The target is a protein from Hyphomicrobiales annotated as required for attachment to host cells, and the sequence here may be one domain of it. Its binding site is a stretch of beta strand with exposed hydrophobic side chains, flanked by an acidic loop and part of a helix.

Target sequence: MSSHGIPWKGWVVVCDGSKALMLRNEGDDELINLQVVEVDEEKHAATHEMGTDRPGRVQESAVTGRSAVEQTDWHERAEIEFLGRVAEKLDAMIDSHDIKHLVLVAPPRALGRIREQLTDKVKNVIDTEIDKDLTNLPVDQIEKHVTA

The starting design is a helical minibinder of 68 residues: QDPFEEIYEDYLALLAEGDEGLSPEERRRRRRRRLAMYATRMKNAWMLQYGNNLEGFDAYAQRYGVAQ

Backbone model:
């Protein structure tokens, strides 16, 4: 029987710019068994909804076309802010869940963005970083990727 | 595809495997381990679909025999 590389009560955090899965290995040394502890998902509101204080009045429907650059910048900022909130939650979870070992999984851009916002407390428990986007996989497929 | 039904069918397939050659203690341990994994996978599928809201999960779990 081979080690799956994730210790008992080790954590796996899978995220991208809009979704995060907080997983804990409840399995033994023979079989990994990741349990979902928390799911965070951010809906990025449509730009016209974010651009008004009065949702019942549509003022600038023609403006949405010329805001394409702002919408791209807005989405990037929203992803950075979401990943900042994930980093804050990880910091709090280290204490509340006694996290000693963590595998961080995210696509390259999200990995870079969250890494810039991680506290030293979180960084000290990260054993491995995996640069893949696994947020939309079933948990058993996530297990295969993190134990390969 | 329905992840709850896939998990249930996978569990039933494991239960259909024979226990021949196992002691009574080994058989009980295997069944407990399989049930624990099945319960975890059902909860995971629920949380992936409905988020952190576990309202209704207990009734659903009882229907699929997770707590039984």
């Amino acid at each position: 029987m081979s080690s799956h590389g994730i210790p008992w009560k080790g954590w796996v955090v899978v995220c991208d710019g809009s979704k995060a899965l907080m997983l804990r290995n409840e399995g033994d040394d023979e079989l990994i068994n990741l349990q979902v502890v928390e799911v965070d998902e951010e809906k990025h509101a449509a730009t016209h909804e974010m651009g008004t204080d009065r949702p019942g009045r549509v003022q600038e429907s023609a403006v949405t076309g010329r805001s394409a650059v702002e919408q791209t910048d807005w989405h990037e900022r929203a992803e950075i802010e979401f990943l900042g909130r994930v980093a804050e939650k990880l910091d709090a979870m280290i204490d509340s869940h006694d996290i000693k070992h963590l595998v961080l999984v995210a696509p390259p851009r999200a990995l870079g963005r969250i890494r810039e916002q991680l506290t030293d407390k979180v960084k000290n428990v990260i054993d491995t970083e995996i640069d893949k986007d696994l947020t939309n996989l079933p948990v058993d497929q996530i297990e295969k990727h993190v134990t390969a | 595809q329905d992840p709850f039904e896939e998990i249930y069918e996978d569990y039933l397939a494991l239960l259909a495997e024979g226990d021949e050659g196992l002691s009574p203690e080994e058989r009980r341990r295997r069944r407990r381990r399989r049930l624990a994994m099945y319960a975890t996978r059902m909860k995971n599928a629920w949380m992936l679909q409905y988020g952190n809201n576990l309202e209704g999960f207990d009734a659903y779990a009882q229907r699929y025999g997770v707590a039984q």

All structures and binding effects described here are computed predictions, not measurements.

The binder meets the site mainly through its second helix. At one end, Arg33 forms salt bridges with target Asp28 and Glu30. In the middle, Thr40 rests against target Asn33 and Gln35, while Asn44 hydrogen bonds to the backbone of target Leu34 and Val36. Further along, Met47 lies on target Val36 and Leu48 on target Leu21. In the following loop, Asn52 touches target Glu38 and hydrogen bonds to the backbone of target Val39. Each trial edits the best design so far, the incumbent, and is compared with it.

Trial 1 makes Asp10Arg and Met47Ile, and the predicted interaction with the target benefits. Isoleucine keeps the contact that methionine makes with target Val36, using a shorter, branched side chain that may have less freedom to lose on binding. Arg10, in the first helix, grazes target Asp140, where aspartate has no steady contact, and its charge may suit this acidic surface. Binder Met37 also gains contact with target Leu31, while Leu48 eases away from target Leu21. Neither edit can take the credit alone, and both are carried forward.

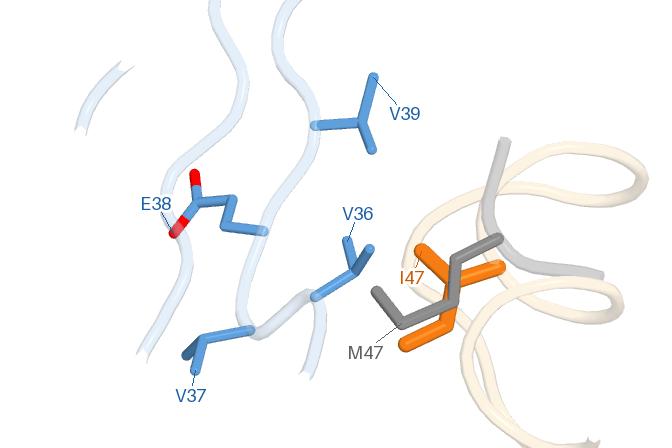
Met47Ile is shown with the old side chain in gray, the new one in orange, and target Val36, Val37, Glu38 and Val39 in blue. These views use one predicted model apiece and draw its polar contacts as dashes; the discussion ignores those that don't recur across predictions.

Trial 2 pairs Thr40Ser with Asn44Tyr, and predicted recognition of the target is far poorer than in the incumbent. In the incumbent, Thr40 hydrogen bonds to target Asn33 and Asn44 to the strand backbone. The variant cannot be placed reliably, so its contacts are unknown. Asparagine's small amide can both donate to and accept from a backbone, an arrangement that bulky tyrosine probably cannot reproduce.

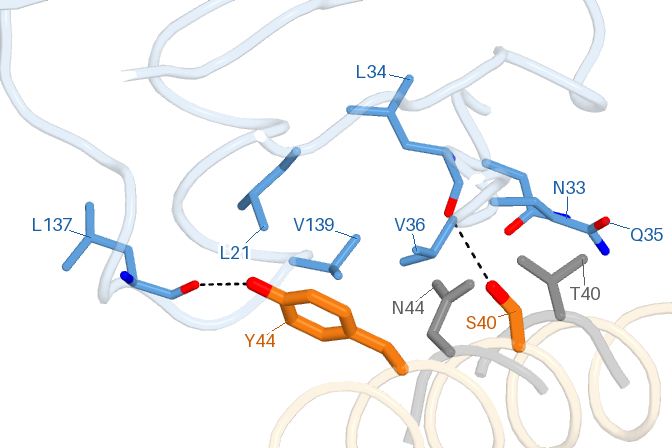
Thr40Ser and Asn44Tyr are shown near target Asn33, Leu34, Gln35 and Val36.

In trial 3, once Asn44Trp and Leu48Tyr are made, the modelled interaction is severely undermined. Before the edits, Leu48 only brushes target Leu21, Val36, Val39 and Val139, whereas Asn44 is bonded to the strand. Afterward there is no trustworthy bound structure. Loss of the amide is the feature shared with trial 2, although the large rings may also crowd the interface.

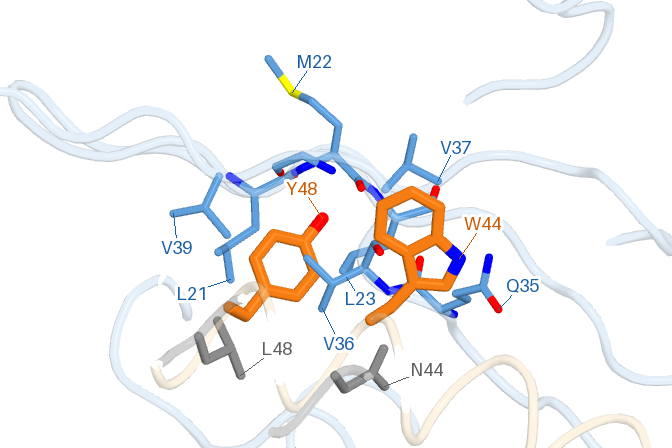
Asn44Trp and Leu48Tyr, with the variant laid onto the earlier design's pose, appear beside target Leu21 and Gln35 through Val39.

Under Ile47Val and Asn52Leu, in trial 4, the predicted affinity moves downward. Valine still touches target Val36, and leucine still touches target Glu38, but the hydrogen bond from position 52 to the backbone of target Val39 disappears. A leucine side chain cannot make that bond, which is a plausible cause, though the smaller valine may contribute.

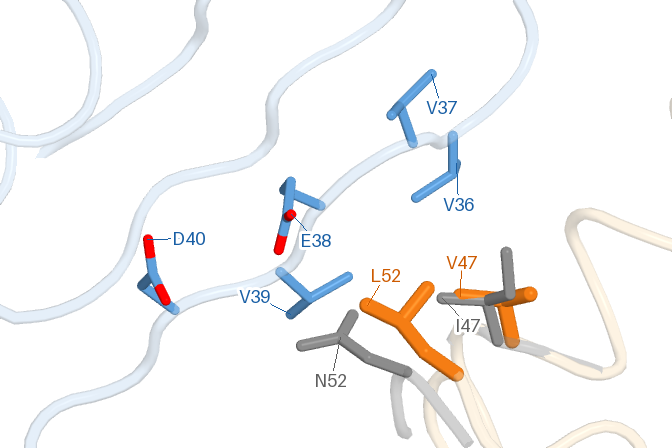
Ile47Val and Asn52Leu are shown along target residues Val36 through Asp40.

With Met42Leu and Tyr60Val, in trial 5, binding is expected to increase greatly relative to the incumbent. Position 42 is in the second helix and position 60 in the third, and neither has a steady target contact before or after. The contacts therefore do not explain the gain; an effect on the binder's own folding is one possibility. Both edits join the incumbent.

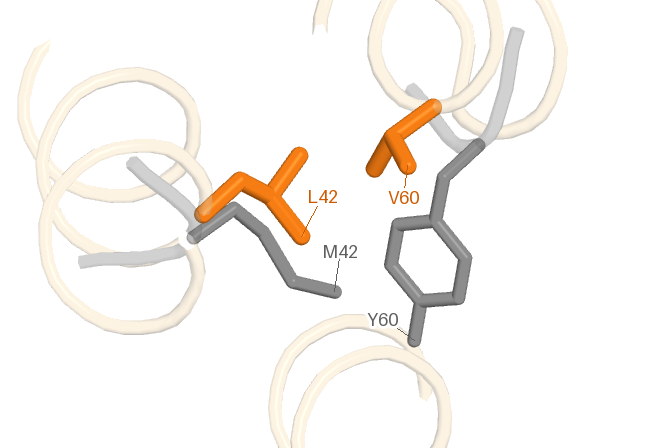
Met42Leu and Tyr60Val are shown, with no target residue near enough to draw.

Trial 6 introduces Phe57Tyr and Asp58Pro, and the computed interaction benefits. Both lie in the third helix, where old and new residues alike make no lasting contact with the target. Proline restricts the backbone and tyrosine adds a hydroxyl, so the pair might favor a useful binder shape, but that is conjecture. Both are kept.

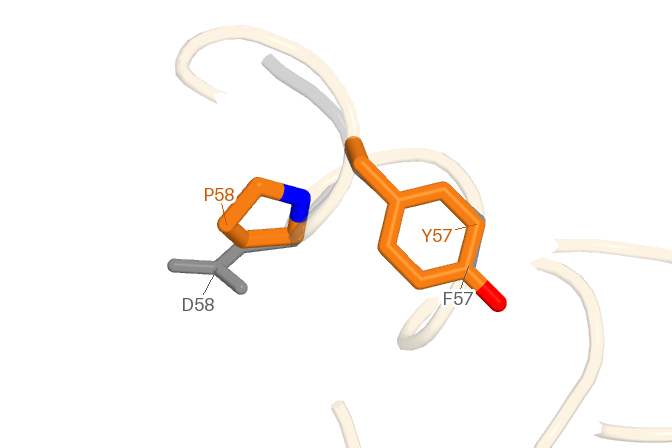
Phe57Tyr and Asp58Pro are shown, with the target too distant to appear.

Trial 7 combines Tyr11Phe with Ile47Met, and predicted recognition is poorer than in the incumbent. Position 11, in the first helix, stays out of the interface. Methionine touches target Val36 and reaches Glu38 as well. However, the incumbent by now holds target Gln35 through packing from Lys43 and a hydrogen bond from Asn44, and the variant loses both. The longer side chain may shift how the helix sits.

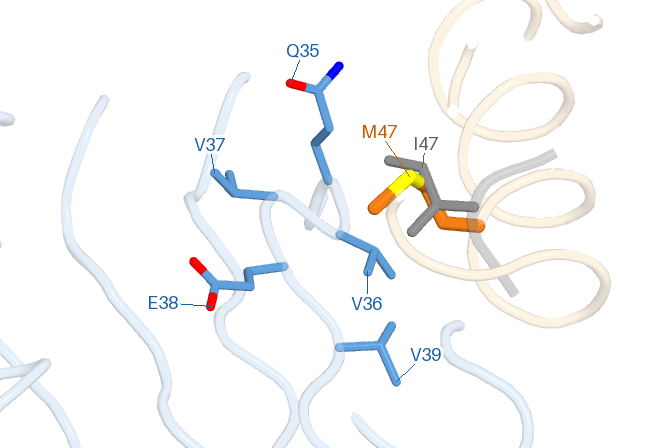
Ile47Met is shown against target residues Gln35 through Val39.

Once Asn44Arg and Ile47Lys are made, in trial 8, the predicted interaction is badly undermined. The binder adopts a different pose. Arg44 gives up the strand hydrogen bonds, instead forming a salt bridge with target Glu30 and touching Leu31, while Lys47 loses target Val36 and finds no steady partner. A new charge pair with the acidic loop appears to be a poor substitute for a close fit along the strand.

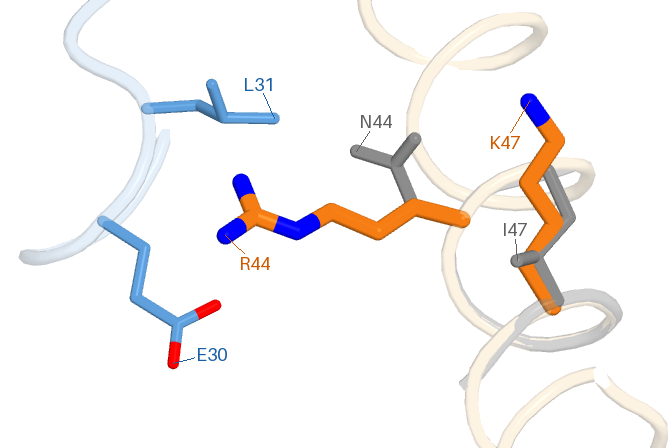
Asn44Arg and Ile47Lys, with the old binder laid onto the new pose, are shown with target Glu30 and Leu31.

Under Met37Leu and Leu48His, in trial 9, the computed affinity moves sharply downward. In the incumbent, Met37 lies against target Leu31 and Leu48 against target Val36. Leu37 merely skims target Asn33, and His48 has no steady contact. The Lys43 packing and Asn44 hydrogen bond to target Gln35 also vanish. Branched leucine may lack methionine's reach, and polar histidine probably suits a hydrophobic patch poorly.

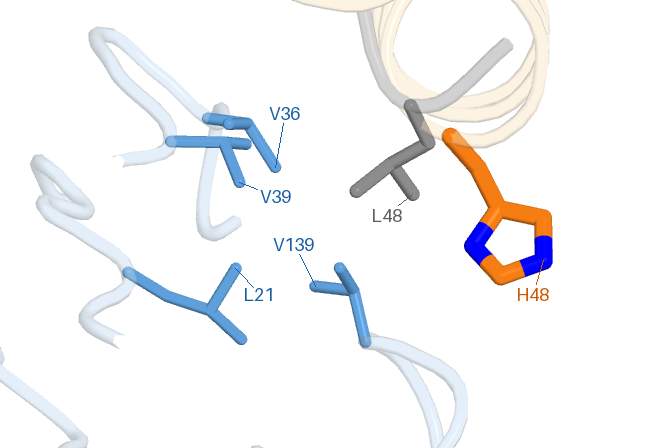
Leu48His is shown with target Leu21, Val36, Val39 and Val139.

With Thr40Met and Lys43Asn, in trial 10, binding is expected to decrease greatly. Thr40 normally fits against target Asn33 and Gln35 and hydrogen bonds to the former, while Lys43 leans on the latter. No dependable pose emerges for the variant. Methionine removes a hydroxyl and adds length, and asparagine shortens the reach of position 43, so either could be responsible.

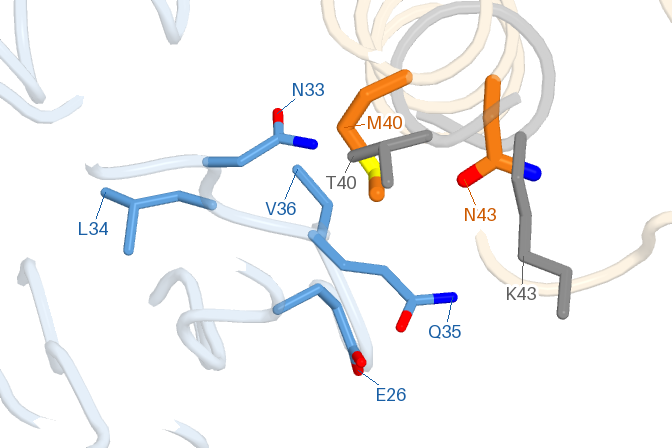
Thr40Met and Lys43Asn are shown near target Glu26 and Asn33 through Val36.

Trial 11 makes Ala36Arg and Lys43Arg, and the modelled interaction suffers. Binder Ala36 makes only glancing contact with target Asn33, and arginine adds an equally faint one with target Glu26. Arg43 trades packing against target Gln35 for a hydrogen bond to the backbone of target Val36, and Asn44 loses its bond to Gln35. Keeping a positive charge at position 43 does not guarantee the same contacts.

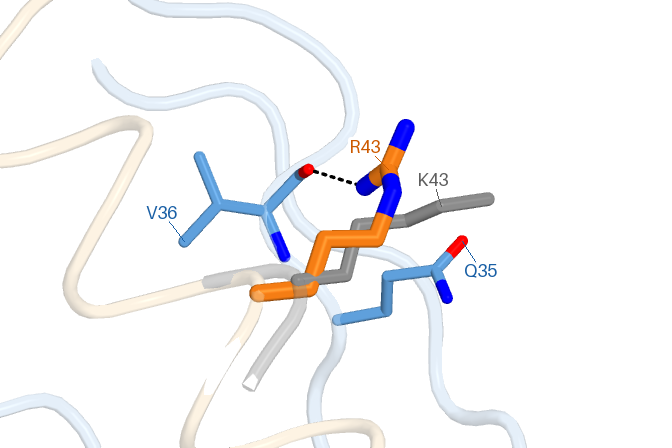
Lys43Arg is shown beside target Gln35 and Val36.

Trial 12 brings Ala36Gln and Leu48Tyr, and predicted recognition falls below that of the incumbent. Gln36 gains a hydrogen bond to the backbone of target Glu26. Tyr48 retains target Val36, extends to Pro138 and Val139, and bonds to the backbone of Leu137, while binder Asn44 also reaches target Val139. These added contacts do not explain the decline. Burying polar groups or accommodating a ring may cost more than it returns.

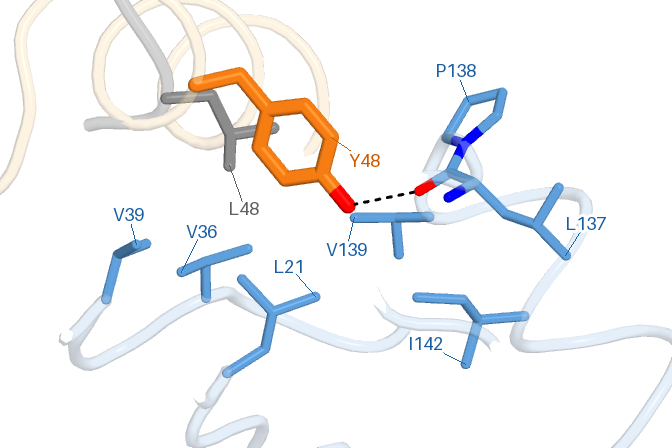
Leu48Tyr is shown among target Leu21, Val36, Leu137, Pro138 and Val139.

In trial 13, once Leu42Met and Ile47Met are made, the computed interaction is undermined. Both restore starting residues. Position 42 still has no steady target contact, and Met47 again spans target Val36 and Glu38. As in trial 7, the Lys43 packing and Asn44 bond to target Gln35 are lost, and here Leu48 also leaves target Val36. The repetition casts suspicion on Met47 without isolating it.

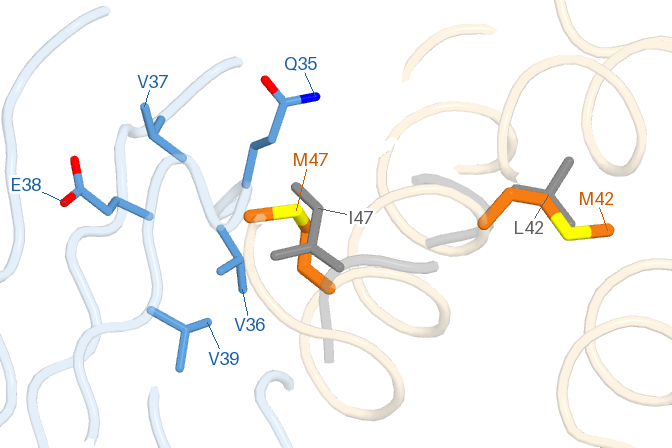
Leu42Met and Ile47Met are shown with target residues Gln35 through Val39.

Under Lys43Gln and Ile47Met, in trial 14, the predicted affinity drops. Gln43 hydrogen bonds to target Gln35 in place of lysine's packing, but Asn44 loses its own bond to that residue. Met47 adds contact with target Glu38, while Leu48 loses target Val36. The new contacts seem to displace existing ones without compensating for them.

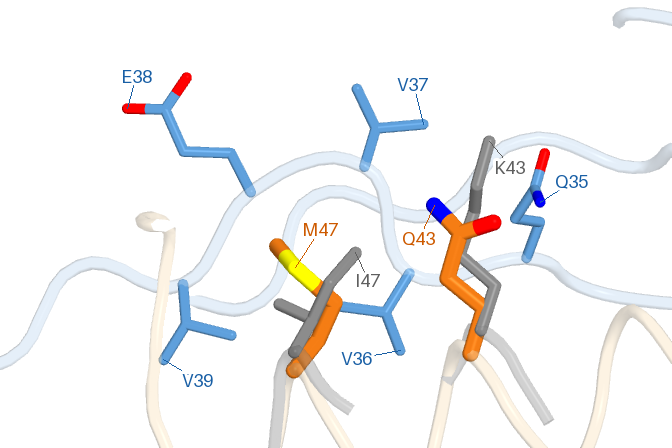
Lys43Gln and Ile47Met are shown alongside target Gln35, Val36 and Glu38.

With Asn44Ile and Ile47Leu, in trial 15, binding is expected to fall far below the incumbent's. The incumbent's residues both contact target Val36, but the variant's placement is too uncertain to read. Isoleucine is much nearer asparagine's size than the aromatic replacements are, yet its side chain cannot hydrogen bond. This suggests that position 44 needs the amide itself, although a cost from Leu47 cannot be excluded.

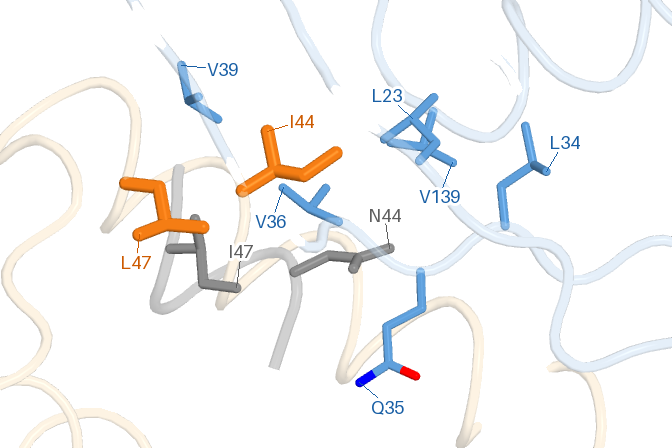
Asn44Ile and Ile47Leu are shown near target Leu34, Gln35, Val36 and Val39.

Trial 16 makes Ile47Met and Leu48Met, and the predicted interaction suffers. Met47 stays on target Val36, while Met48 moves from that residue to target Leu21 and Val139. Binder Asn44 gains contact with target Val139 but loses its bond to Gln35, and Lys43 lets go of Gln35 too. The flexible side chains may favor a seating that serves the center of the site less well.

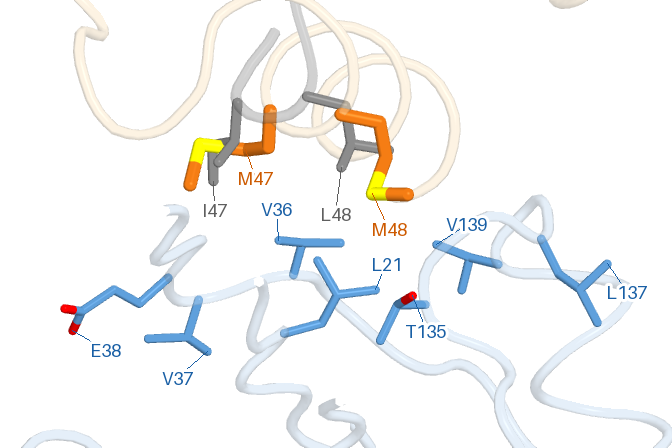
Ile47Met and Leu48Met are shown with target Leu21, Val36, Glu38 and Val139.

The best design overall is the incumbent from trial 6, which carries Asp10Arg, Met42Leu, Met47Ile, Phe57Tyr, Asp58Pro and Tyr60Val and is predicted to bind far better than the start.

Final sequence: QDPFEEIYERYLALLAEGDEGLSPEERRRRRRRRLAMYATRLKNAWILQYGNNLEGYPAVAQRYGVAQ

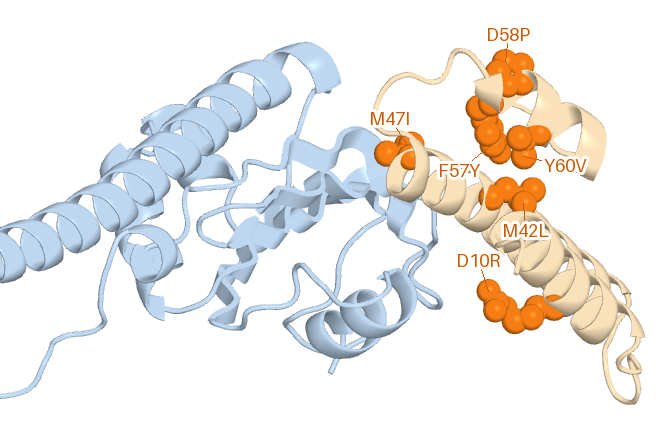
The whole final complex is shown with the target in pale blue, the binder in pale orange, and side chains that differ from the start as orange spheres.

The predictions favor a helix laid along target Asn33 through Val39, with compact polar side chains supplying hydrogen bonds. Binder Asn44 is central, bonding to the backbone of target Leu34 and Val36 and to Gln35. Every variant that replaces it fares far worse, though always with a second edit. Thr40 and Asn52 extend the bonding to target Asn33 and Val39. Around them, the favored binder has Ile47 and Leu48 against target Val36, the long chain of Lys43 against target Gln35, and Met37 against target Leu31. Arg33, which is never edited, pairs with the acidic loop.

Away from the interface, the predictions favor Leu42 with Val60 and Tyr57 with Pro58, so positions without target contacts deserve attention. They disfavor aromatic, aliphatic or positively charged replacements for Asn44, methionine or lysine at position 47, and rings at position 48, all judged from paired edits. They also argue against adding peripheral contacts at the expense of the hold on target Gln35 and Val36.